What a Nanobody Needs to Hold a Bacterial Glycosyltransferase Domain

The target is a glycosyl transferase family 1 domain-containing protein from bacteria, and the binder is a nanobody whose residues are numbered straight along the chain.

Target sequence: MSNYRPVKNAPDVVRIFKLINDKIPSRLVLIGDGPDAPYCLRLADELGLKDRTTFLGGQDMVETILCKADLFLLPSASEAFGLAALEAMACGVPVVGSIVGGLPELVKDGEVGYLEPIGNVNAMATRSLELLSDKSLHQRMAENARKLTVEKFDTADIVKQYYQFYQEVLSA

Starting nanobody, the first baseline: QVQLVESGGGLVQAGGSLRLSCAASGFTFSFLNMAWYRQAPGKEREWVAAIGPDGSFTKYADSVKGRFTISRDNAKNTVYLQMNSLKPEDTAVYYCYVFIDEEYWGQGTQVTVSA

Computed backbone of the complex, before any changes:
């Protein structure tokens, strides 16, 4: 068993993708240059996913990439900020992620995506396959995501809320 | 220091009810998602239910949907699990759980459901 890590389950995105790709041939785009990036690349190679996985380092124009996606995966606790989730939702991209941080307030489970327990790769893959297989469900969640983003959330406020949340929790 | 202390477990007949409590301290309880997990003898720990900071988000494992209700009282820094229509399969040690910068677990409370 591995020791505790601040970014526990960061490689789960690759494990979820394996289960998705086994049923529906797909592509994974990994964005970021955090400490888990080399491990995710190694895991993708070990699982035979190298030719279906594109790794993009840190990107300032995440919205351009996200607007081409069918689905956005946030299985890791290190995704607690949720800025990328907000940007995906603004592009009409449903989110499948973990029950951590402020994601339950941003990703309305069953309406704009799905939230599952951290570490539950199988549940997240199942939800992803449902979304990728059902165009009417996908379209409804995409529209809900865009509407919620426009009506309720300012990107600066969301980032401020997550940052303040971590500072207050750790200082308690 | 983060502390989670479960209570309310015990022995109950199938079809009965129990209410578990988890008293939390050492962090700002009202900002965090809380969860219950359980572990039956010889099995891996499994997720049971989760609740968001203000209580409006709740989610349950399929095996307990409709029978268990998670709730919280932010004034008392306490999360609850109301367990109804208990089955022998619900026999386990139940753990309170929070993720902040890492995982934090309570010591657990035993629930035993007799046939």

Every structure and every verdict on binding here comes from computation; nothing has been measured at the bench.

Take P53R in CDR2 together with F99Q and I100M in CDR3. In the baseline, the binder's P53 has no steady contact, F99 rests on the target's A77, and I100 sits against V169 and L170. Would this variant bind the target better or worse than the baseline? Better, according to the prediction, so it becomes the new baseline. R53 now forms a salt bridge with the target's E105 and lies against F165. Q99 makes only light contact with A77, V100 and I118, while M100 has no steady partner, and the binder's F31 and D101 also lose contacts. The new charge pairing probably outweighs the lost greasy contacts, though the three edits arrive together and cannot be credited separately.

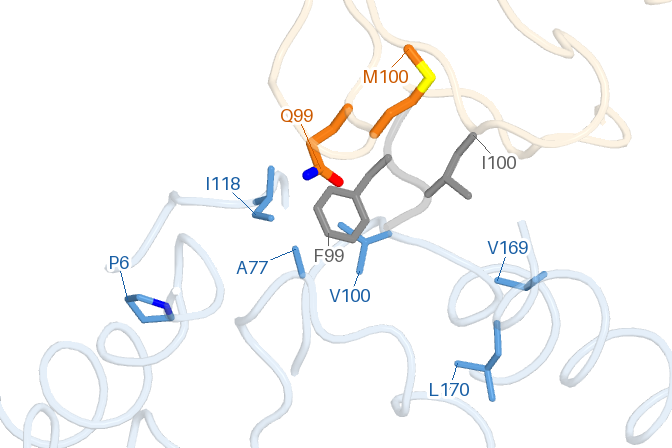
The binder's F99Q and I100M edits, old side chains gray and new ones orange, near target residues A77, I118, V169 and L170 in blue. Throughout, dashed lines are the polar contacts of just the one model drawn; the text counts only contacts that most of the models share.

Now stay in CDR2 with F57L and K59R. F57 packs against the target's I99, P104 and L115. K59 does several jobs at once: it forms salt bridges with D109 and E116, and its side chain hydrogen-bonds to the backbone of L115, all despite the nearby positive charge of R127. How would these edits change the interaction with the target? They are predicted to weaken it greatly, and the baseline stands. The model cannot place this variant reliably, so there are no new contacts to read. One inference is that leucine gives up aromatic surface while arginine, though still positive, is too bulky for lysine's place; the trial cannot say which matters more.

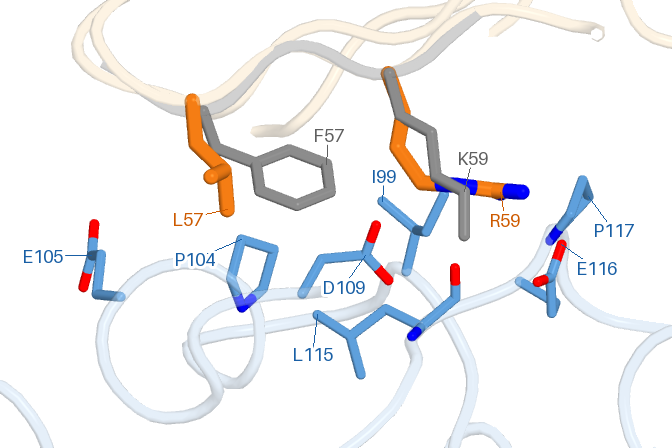
The binder's F57L and K59R edits, with the variant laid onto the earlier design's pose, near target residues I99, D109, L115 and E116.

What about two positions that touch nothing? S56K is in CDR2 and M100E in CDR3, and neither old residue has a steady target contact. Do these edits improve binding to the target? Yes, the model expects an improvement, and this variant is the baseline from here on. Yet K56 and E100 make no steady contact either. The contacts simply do not explain the gain, and nothing here separates one edit from the other.

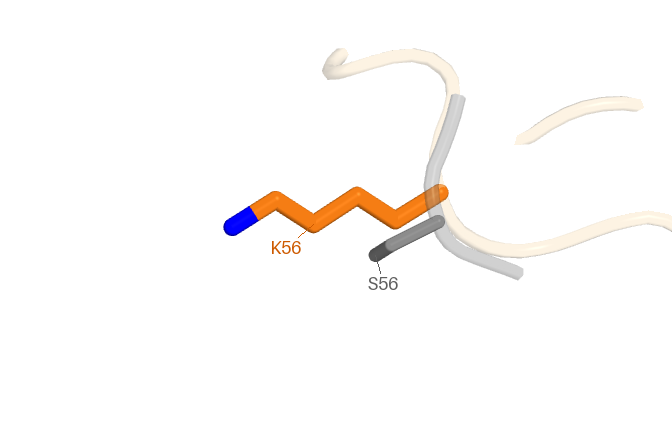
The binder's S56K edit in CDR2, with no target residue close enough to be drawn.

Return to K59, still bridging the target's D109 and E116, and try K59R with Y104R, a CDR3 position without a steady contact. We would like to know whether this variant should be considered a downgrade from the baseline. Yes, a severe one by prediction, and it is not carried forward. Again no dependable pose emerges, so the new contacts remain unknown. Since arginine keeps the positive charge, charge alone may not be enough at 59; lysine's slimmer end may matter too, although Y104R could share the blame.

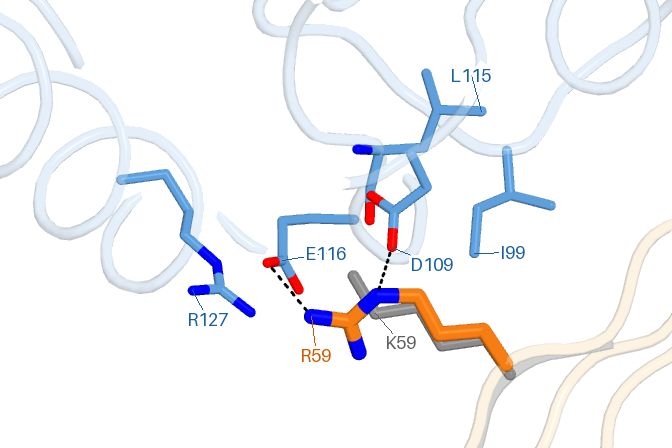
The binder's K59R edit near target residues D109, L115, E116 and R127.

Next come D54N in CDR2 and Q99F in CDR3. D54 sits near the target's E105, negative beside negative, and Q99 packs against I118. Would this variant bind better or worse than the baseline? Neither; the two are predicted to be about the same, and the baseline is kept. N54 brushes E105 without the like charge, F99 lies against K8 and I118, and R53 picks up a side-chain hydrogen bond to the backbone of G101. These changes look helpful on paper, but the contacts do not explain why they bring no overall gain.

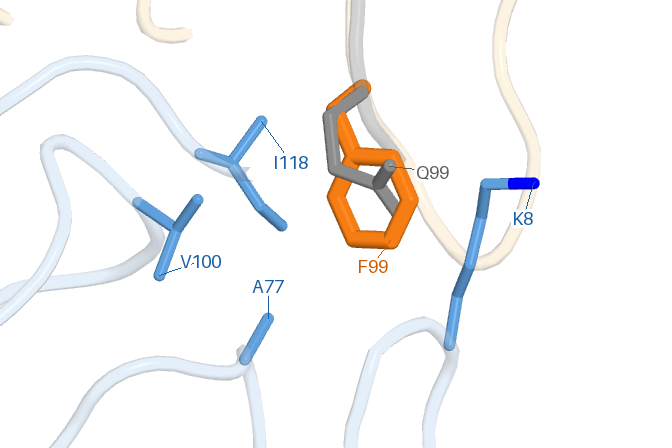
The binder's Q99F edit near target residues K8, A77, V100 and I118.

Suppose we replace the arginine that pairs with E105. The edits are R53V in CDR2 with D101N and E102L in CDR3, where neither old residue has a steady target contact. How would they change the interaction? The model expects them to weaken it, so the baseline remains. V53 only grazes the target's E105, and N101 and L102 still find no steady partner. Valine carries no charge, so losing the salt bridge is a likely reason, though the CDR3 edits cannot be excluded.

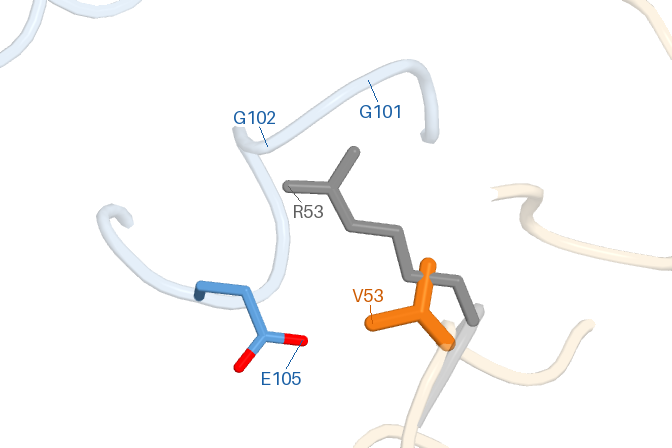
The binder's R53V edit near target residues G101, G102 and E105.

Consider three CDR3 edits: Q99Y, E102D and E103D. Q99 packs against the target's I118, E102 has no steady contact, and E103 comes only lightly against K8. Does this combination improve binding to the target? No, it is predicted to be roughly neutral, and the baseline does not change. Y99 turns to K8 and A77, while D103 forms a salt bridge with K8 and D102 stays without a partner. So new contacts can appear without a predicted gain, and nothing in them tells us why.

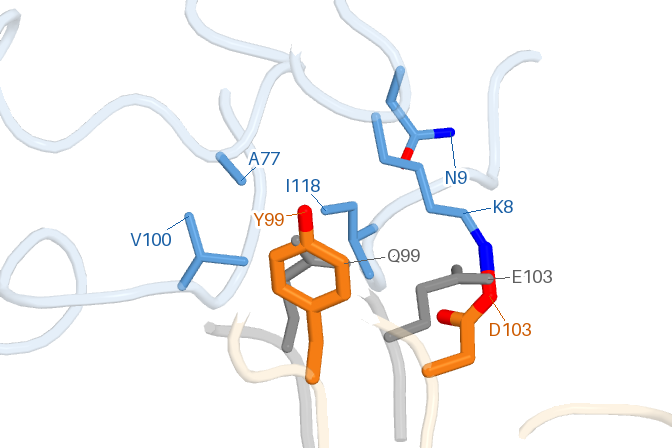
The binder's Q99Y and E103D edits near target residues K8, A77, V100 and I118.

Does position 99 accept a positive charge? The edits are Q99K and E102Q, both in CDR3; Q99 packs on the target's I118 and E102 has no steady contact. Should we call this variant a downgrade from the baseline? No, the prediction makes it essentially a lateral move, and the baseline stays in place. K99 still packs on I118, and Q102 still has no steady contact. Lysine's long carbon chain can plausibly cover I118 much as glutamine does.

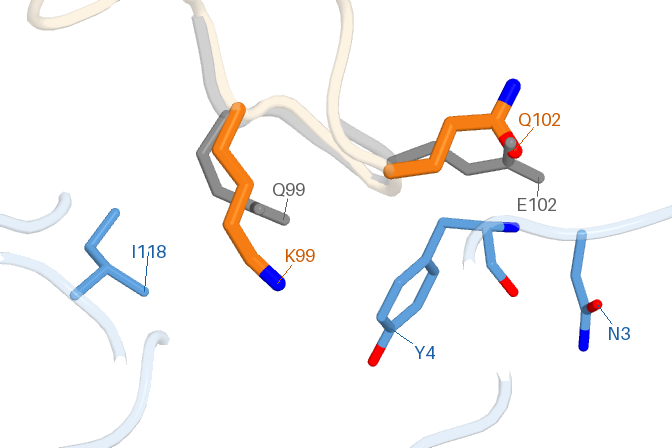
The binder's Q99K and E102Q edits, with the old binder laid onto the new pose, near target residues N3, Y4 and I118.

Move to CDR1, where the side chain of N33 hydrogen-bonds to the backbone of the target's G101. The edits are N33Y and, in CDR3, Q99M, which replaces a residue resting on I118. Would this variant bind better or worse than the baseline? Far worse, the model predicts, and the baseline holds. The variant has no trustworthy pose, so its contacts stay unread. Tyrosine is much larger than asparagine and may not fit in the same space, but Q99M changes at the same time.

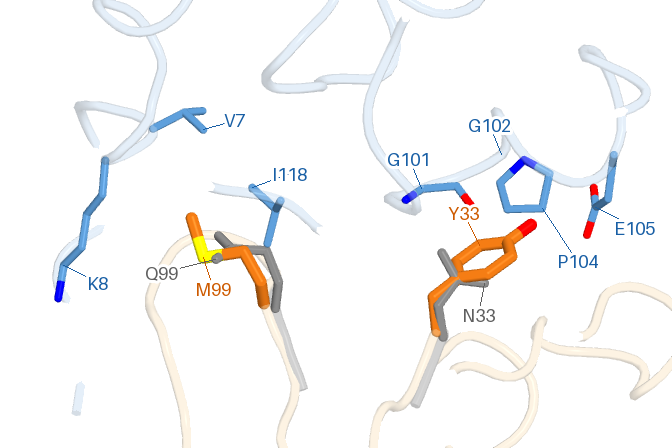
The binder's N33Y and Q99M edits, with the variant laid onto the earlier design's pose, near target residues K8, G101, G102 and I118.

Here is another question for position 53: R53P, together with Q99F and D101E in CDR3. R53 holds its salt bridge with the target's E105, Q99 packs on I118, and D101 has no steady contact. How would these edits change the interaction with the target? They would weaken it substantially, by prediction, and the baseline survives. P53 only skims E105, F99 moves to A77, and E101 gains nothing steady. Proline cannot supply the positive charge that E105 meets in the baseline, which is a probable part of the loss.

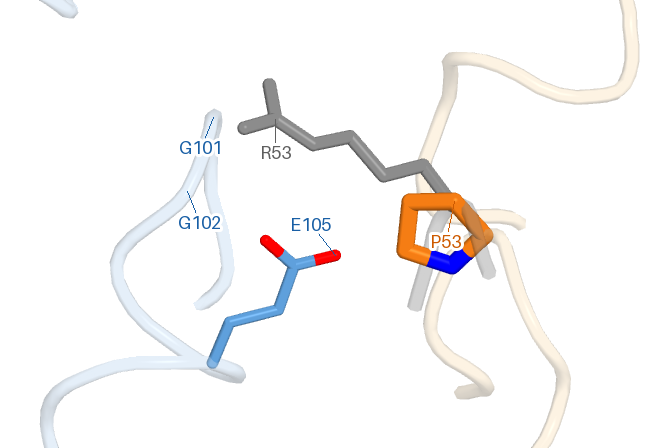
The binder's R53P edit near target residues G101, G102 and E105.

Now try R53A and D54E in CDR2 with Y97W in CDR3. R53 pairs with the target's E105, D54 sits close to that same residue with a matching negative charge, and Y97 packs on I118. Do these edits improve binding? No, they are predicted to make it far worse, and the baseline is unchanged. A53 keeps only a faint contact with E105, E54 remains a like charge beside it, and W97 still packs on I118. The likely trouble is that E105 loses its positive partner while keeping a negative neighbor, though Y97W is not cleared.

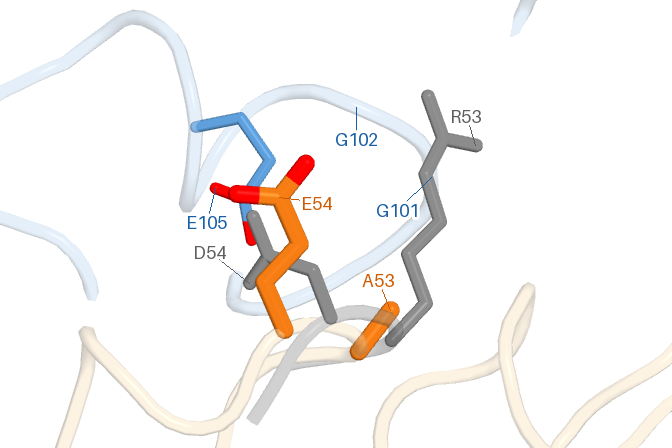
The binder's R53A and D54E edits near target residues G101, G102 and E105.

What if Q99Y and E103D in CDR3 are joined by L32Y in CDR1? L32 has no steady contact, Q99 packs on the target's I118, and E103 lightly meets K8. Should this variant be considered a downgrade from the baseline? No, an upgrade by prediction, and it takes over as the baseline. Y99 packs on K8 and A77, D103 makes a salt bridge with K8, and Y32 touches nothing steadily. The opposite charges at 103 and K8 suit each other, but the same pair of CDR3 edits is neutral alongside E102D, so the contacts do not settle where the gain comes from.

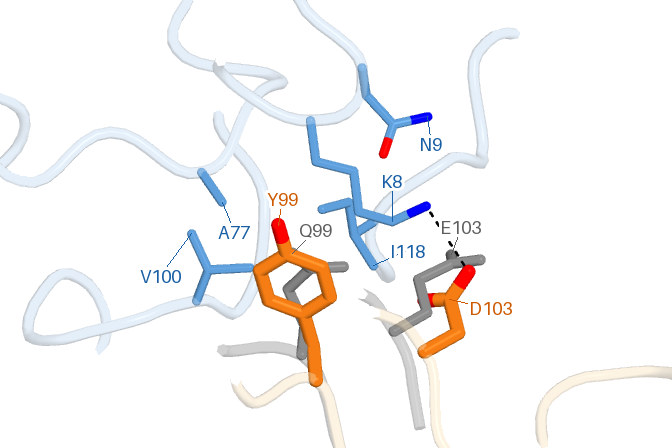
The binder's Q99Y and E103D edits near target residues K8, A77, V100 and I118.

Let us ask about larger changes: N33W in CDR1, with Y97R and D103W in CDR3. N33 hydrogen-bonds to the backbone of the target's G101, Y97 now lightly meets K8 and I118, and D103 bridges to K8. Would this variant bind better or worse? Much worse than the baseline, the model says, so the baseline carries on. No pose is reliable enough to show new contacts. Bulky tryptophan at 33 may not fit, and tryptophan at 103 cannot offer K8 a negative charge; either could contribute.

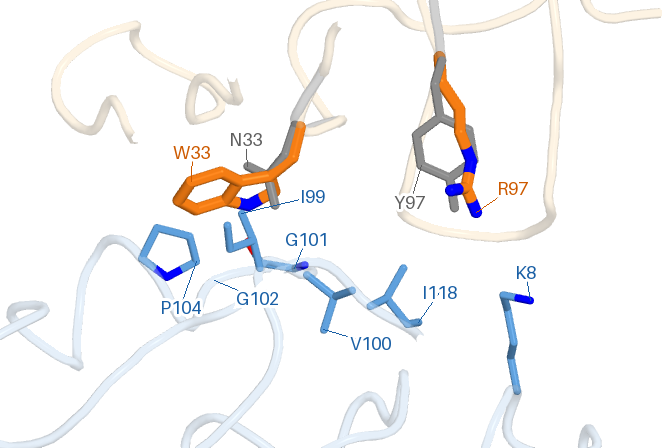
The binder's N33W and Y97R edits, with the variant laid onto the earlier design's pose, near target residues K8, G101, G102 and I118.

Can a bigger aromatic serve at 57? The edits are F57W in CDR2, and Y97M and Y99R in CDR3. F57 packs on the target's I99, P104 and L115, Y97 makes light contact with K8 and I118, and Y99 packs on K8 and A77. How would they change the interaction? They are predicted to weaken it greatly, and the baseline stays. Yet W57 keeps all three of its partners, adds D109, and hydrogen-bonds through its side chain to the backbone of V107. M97 loses its contacts and R99 shifts to I118, so the loss of aromatic surface in CDR3 may contribute, but no edit is isolated.

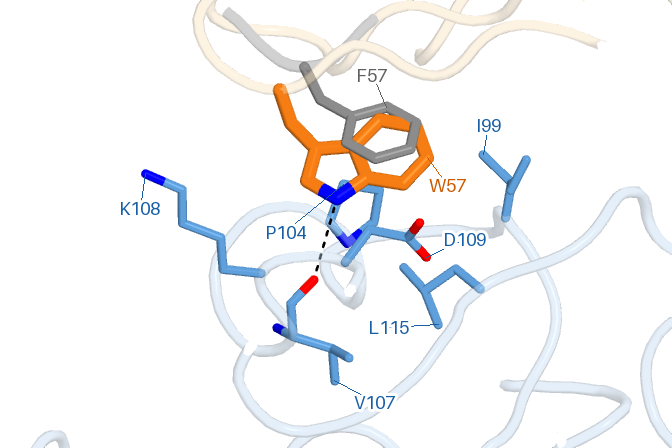
The binder's F57W edit near target residues I99, P104, V107, D109 and L115.

Next, N33Y in CDR1 meets D54R in CDR2. N33 holds the backbone of the target's G101, and D54 sits near E105 with the same charge. Does this pair improve binding to the target? No, it makes predicted binding far worse, and the baseline is retained. The pose is too uncertain to yield contacts. Arginine should suit E105 by charge, so the greater bulk of tyrosine at 33 is a reasonable suspect, not a proven one.

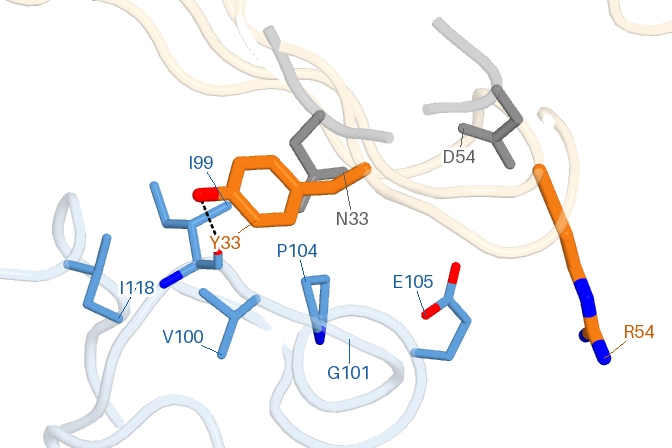
The binder's N33Y and D54R edits near target residues I99, G101, P104 and E105.

What follows from D54G in CDR2 with Y99K and D103E in CDR3? D54 is the like charge near the target's E105, Y99 packs on K8 and A77, and D103 bridges to K8. Is this variant a downgrade from the baseline? Yes, a downgrade by prediction, and the baseline keeps its place. G54 only grazes E105, K99 packs on I118 instead, and E103 has no steady contact. Glutamate keeps the negative charge but is longer than aspartate, so the lost pairing with K8 may reflect a difference in reach.

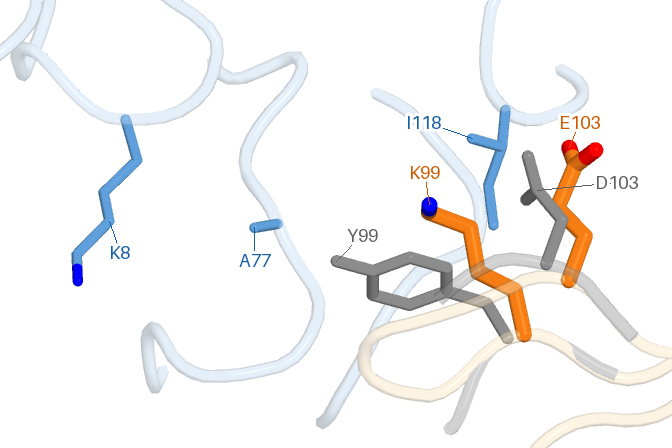
The binder's Y99K and D103E edits near target residues K8, A77 and I118.

Try D54N again, now with E100M and E102D in CDR3. D54 is close to the target's E105, while E100 and E102 have no steady contact. Would this variant bind better or worse than the baseline? Neither; the model puts them about level, and the baseline is not replaced. N54 lightly touches E105, M100 touches nothing steadily, D102 comes lightly against K8, and Y99 adds contact with I118. Relieving the like charge near E105 seems to be worth little here.

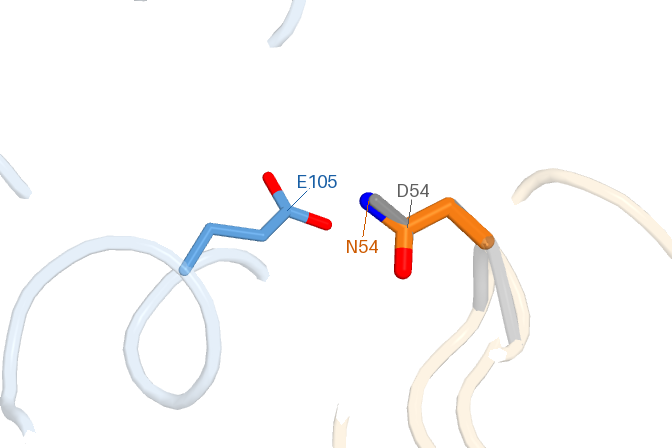
The binder's D54N edit, with the old binder laid onto the new pose, near target residue E105.

One more question concerns K59R in CDR2 with D101E and D103L in CDR3. K59 bridges the target's D109 and E116, D101 has no steady contact, and D103 bridges to K8. How would these edits change the interaction? The prediction is a large weakening, and the baseline stands. No confident contacts can be read from the model. Leucine cannot pair with K8 by charge, and arginine may again be too bulky for lysine's place, so either edit may be at fault.

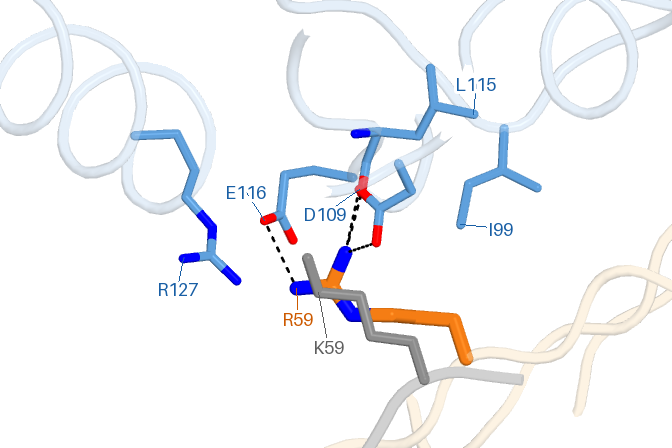
The binder's K59R edit near target residues D109, L115, E116 and R127.

The best design overall is therefore the one that joins L32Y, Q99Y and E103D to the earlier gains. It is predicted to bind far better than the starting nanobody, with only moderate confidence in its modelled interface.

Final nanobody: QVQLVESGGGLVQAGGSLRLSCAASGFTFSFYNMAWYRQAPGKEREWVAAIGRDGKFTKYADSVKGRFTISRDNAKNTVYLQMNSLKPEDTAVYYCYVYEDEDYWGQGTQVTVSA

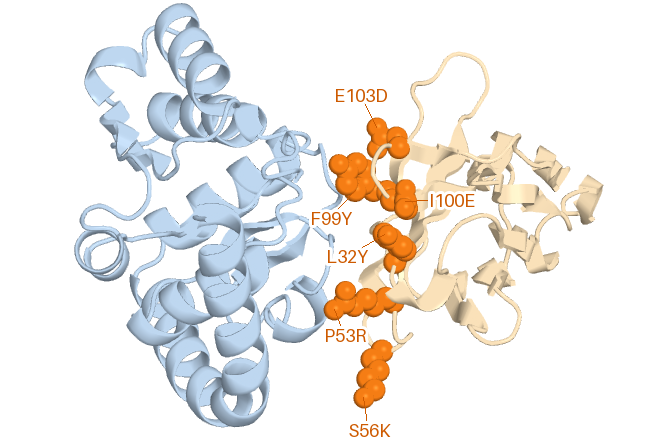
The whole final complex, target pale blue and binder pale orange, with the side chains that differ from the start shown as orange spheres.

So what does this target want from a binder? The predictions favor a CDR2 that meets its acidic patch with positive charge. Lysine at 59 answers D109 and E116, and every variant with arginine there fares far worse, always in company with another edit. Arginine at 53 answers E105; valine, proline and alanine all lose that salt bridge, and all their variants are predicted to be weaker. At 57, an aromatic side chain suits the greasy surface of I99, P104 and L115, but leucine and tryptophan are tested only alongside other edits.

In CDR1, the predictions favor a small polar residue at 33, where asparagine reaches the backbone of G101; variants with tyrosine or tryptophan there all do badly. In CDR3, aspartate at 103 can pair with K8, and tyrosine at 99 can cover K8 and A77, though position 99 tolerates several side chains and neither edit is proven on its own. At 54, swapping aspartate for asparagine changes little. What to avoid, then, is bulk at 33, the loss of positive charge at 53, and the assumption that arginine can stand in for lysine at 59. And S56K with M100E leaves a useful caution: a predicted gain may come without any visible contact to explain it.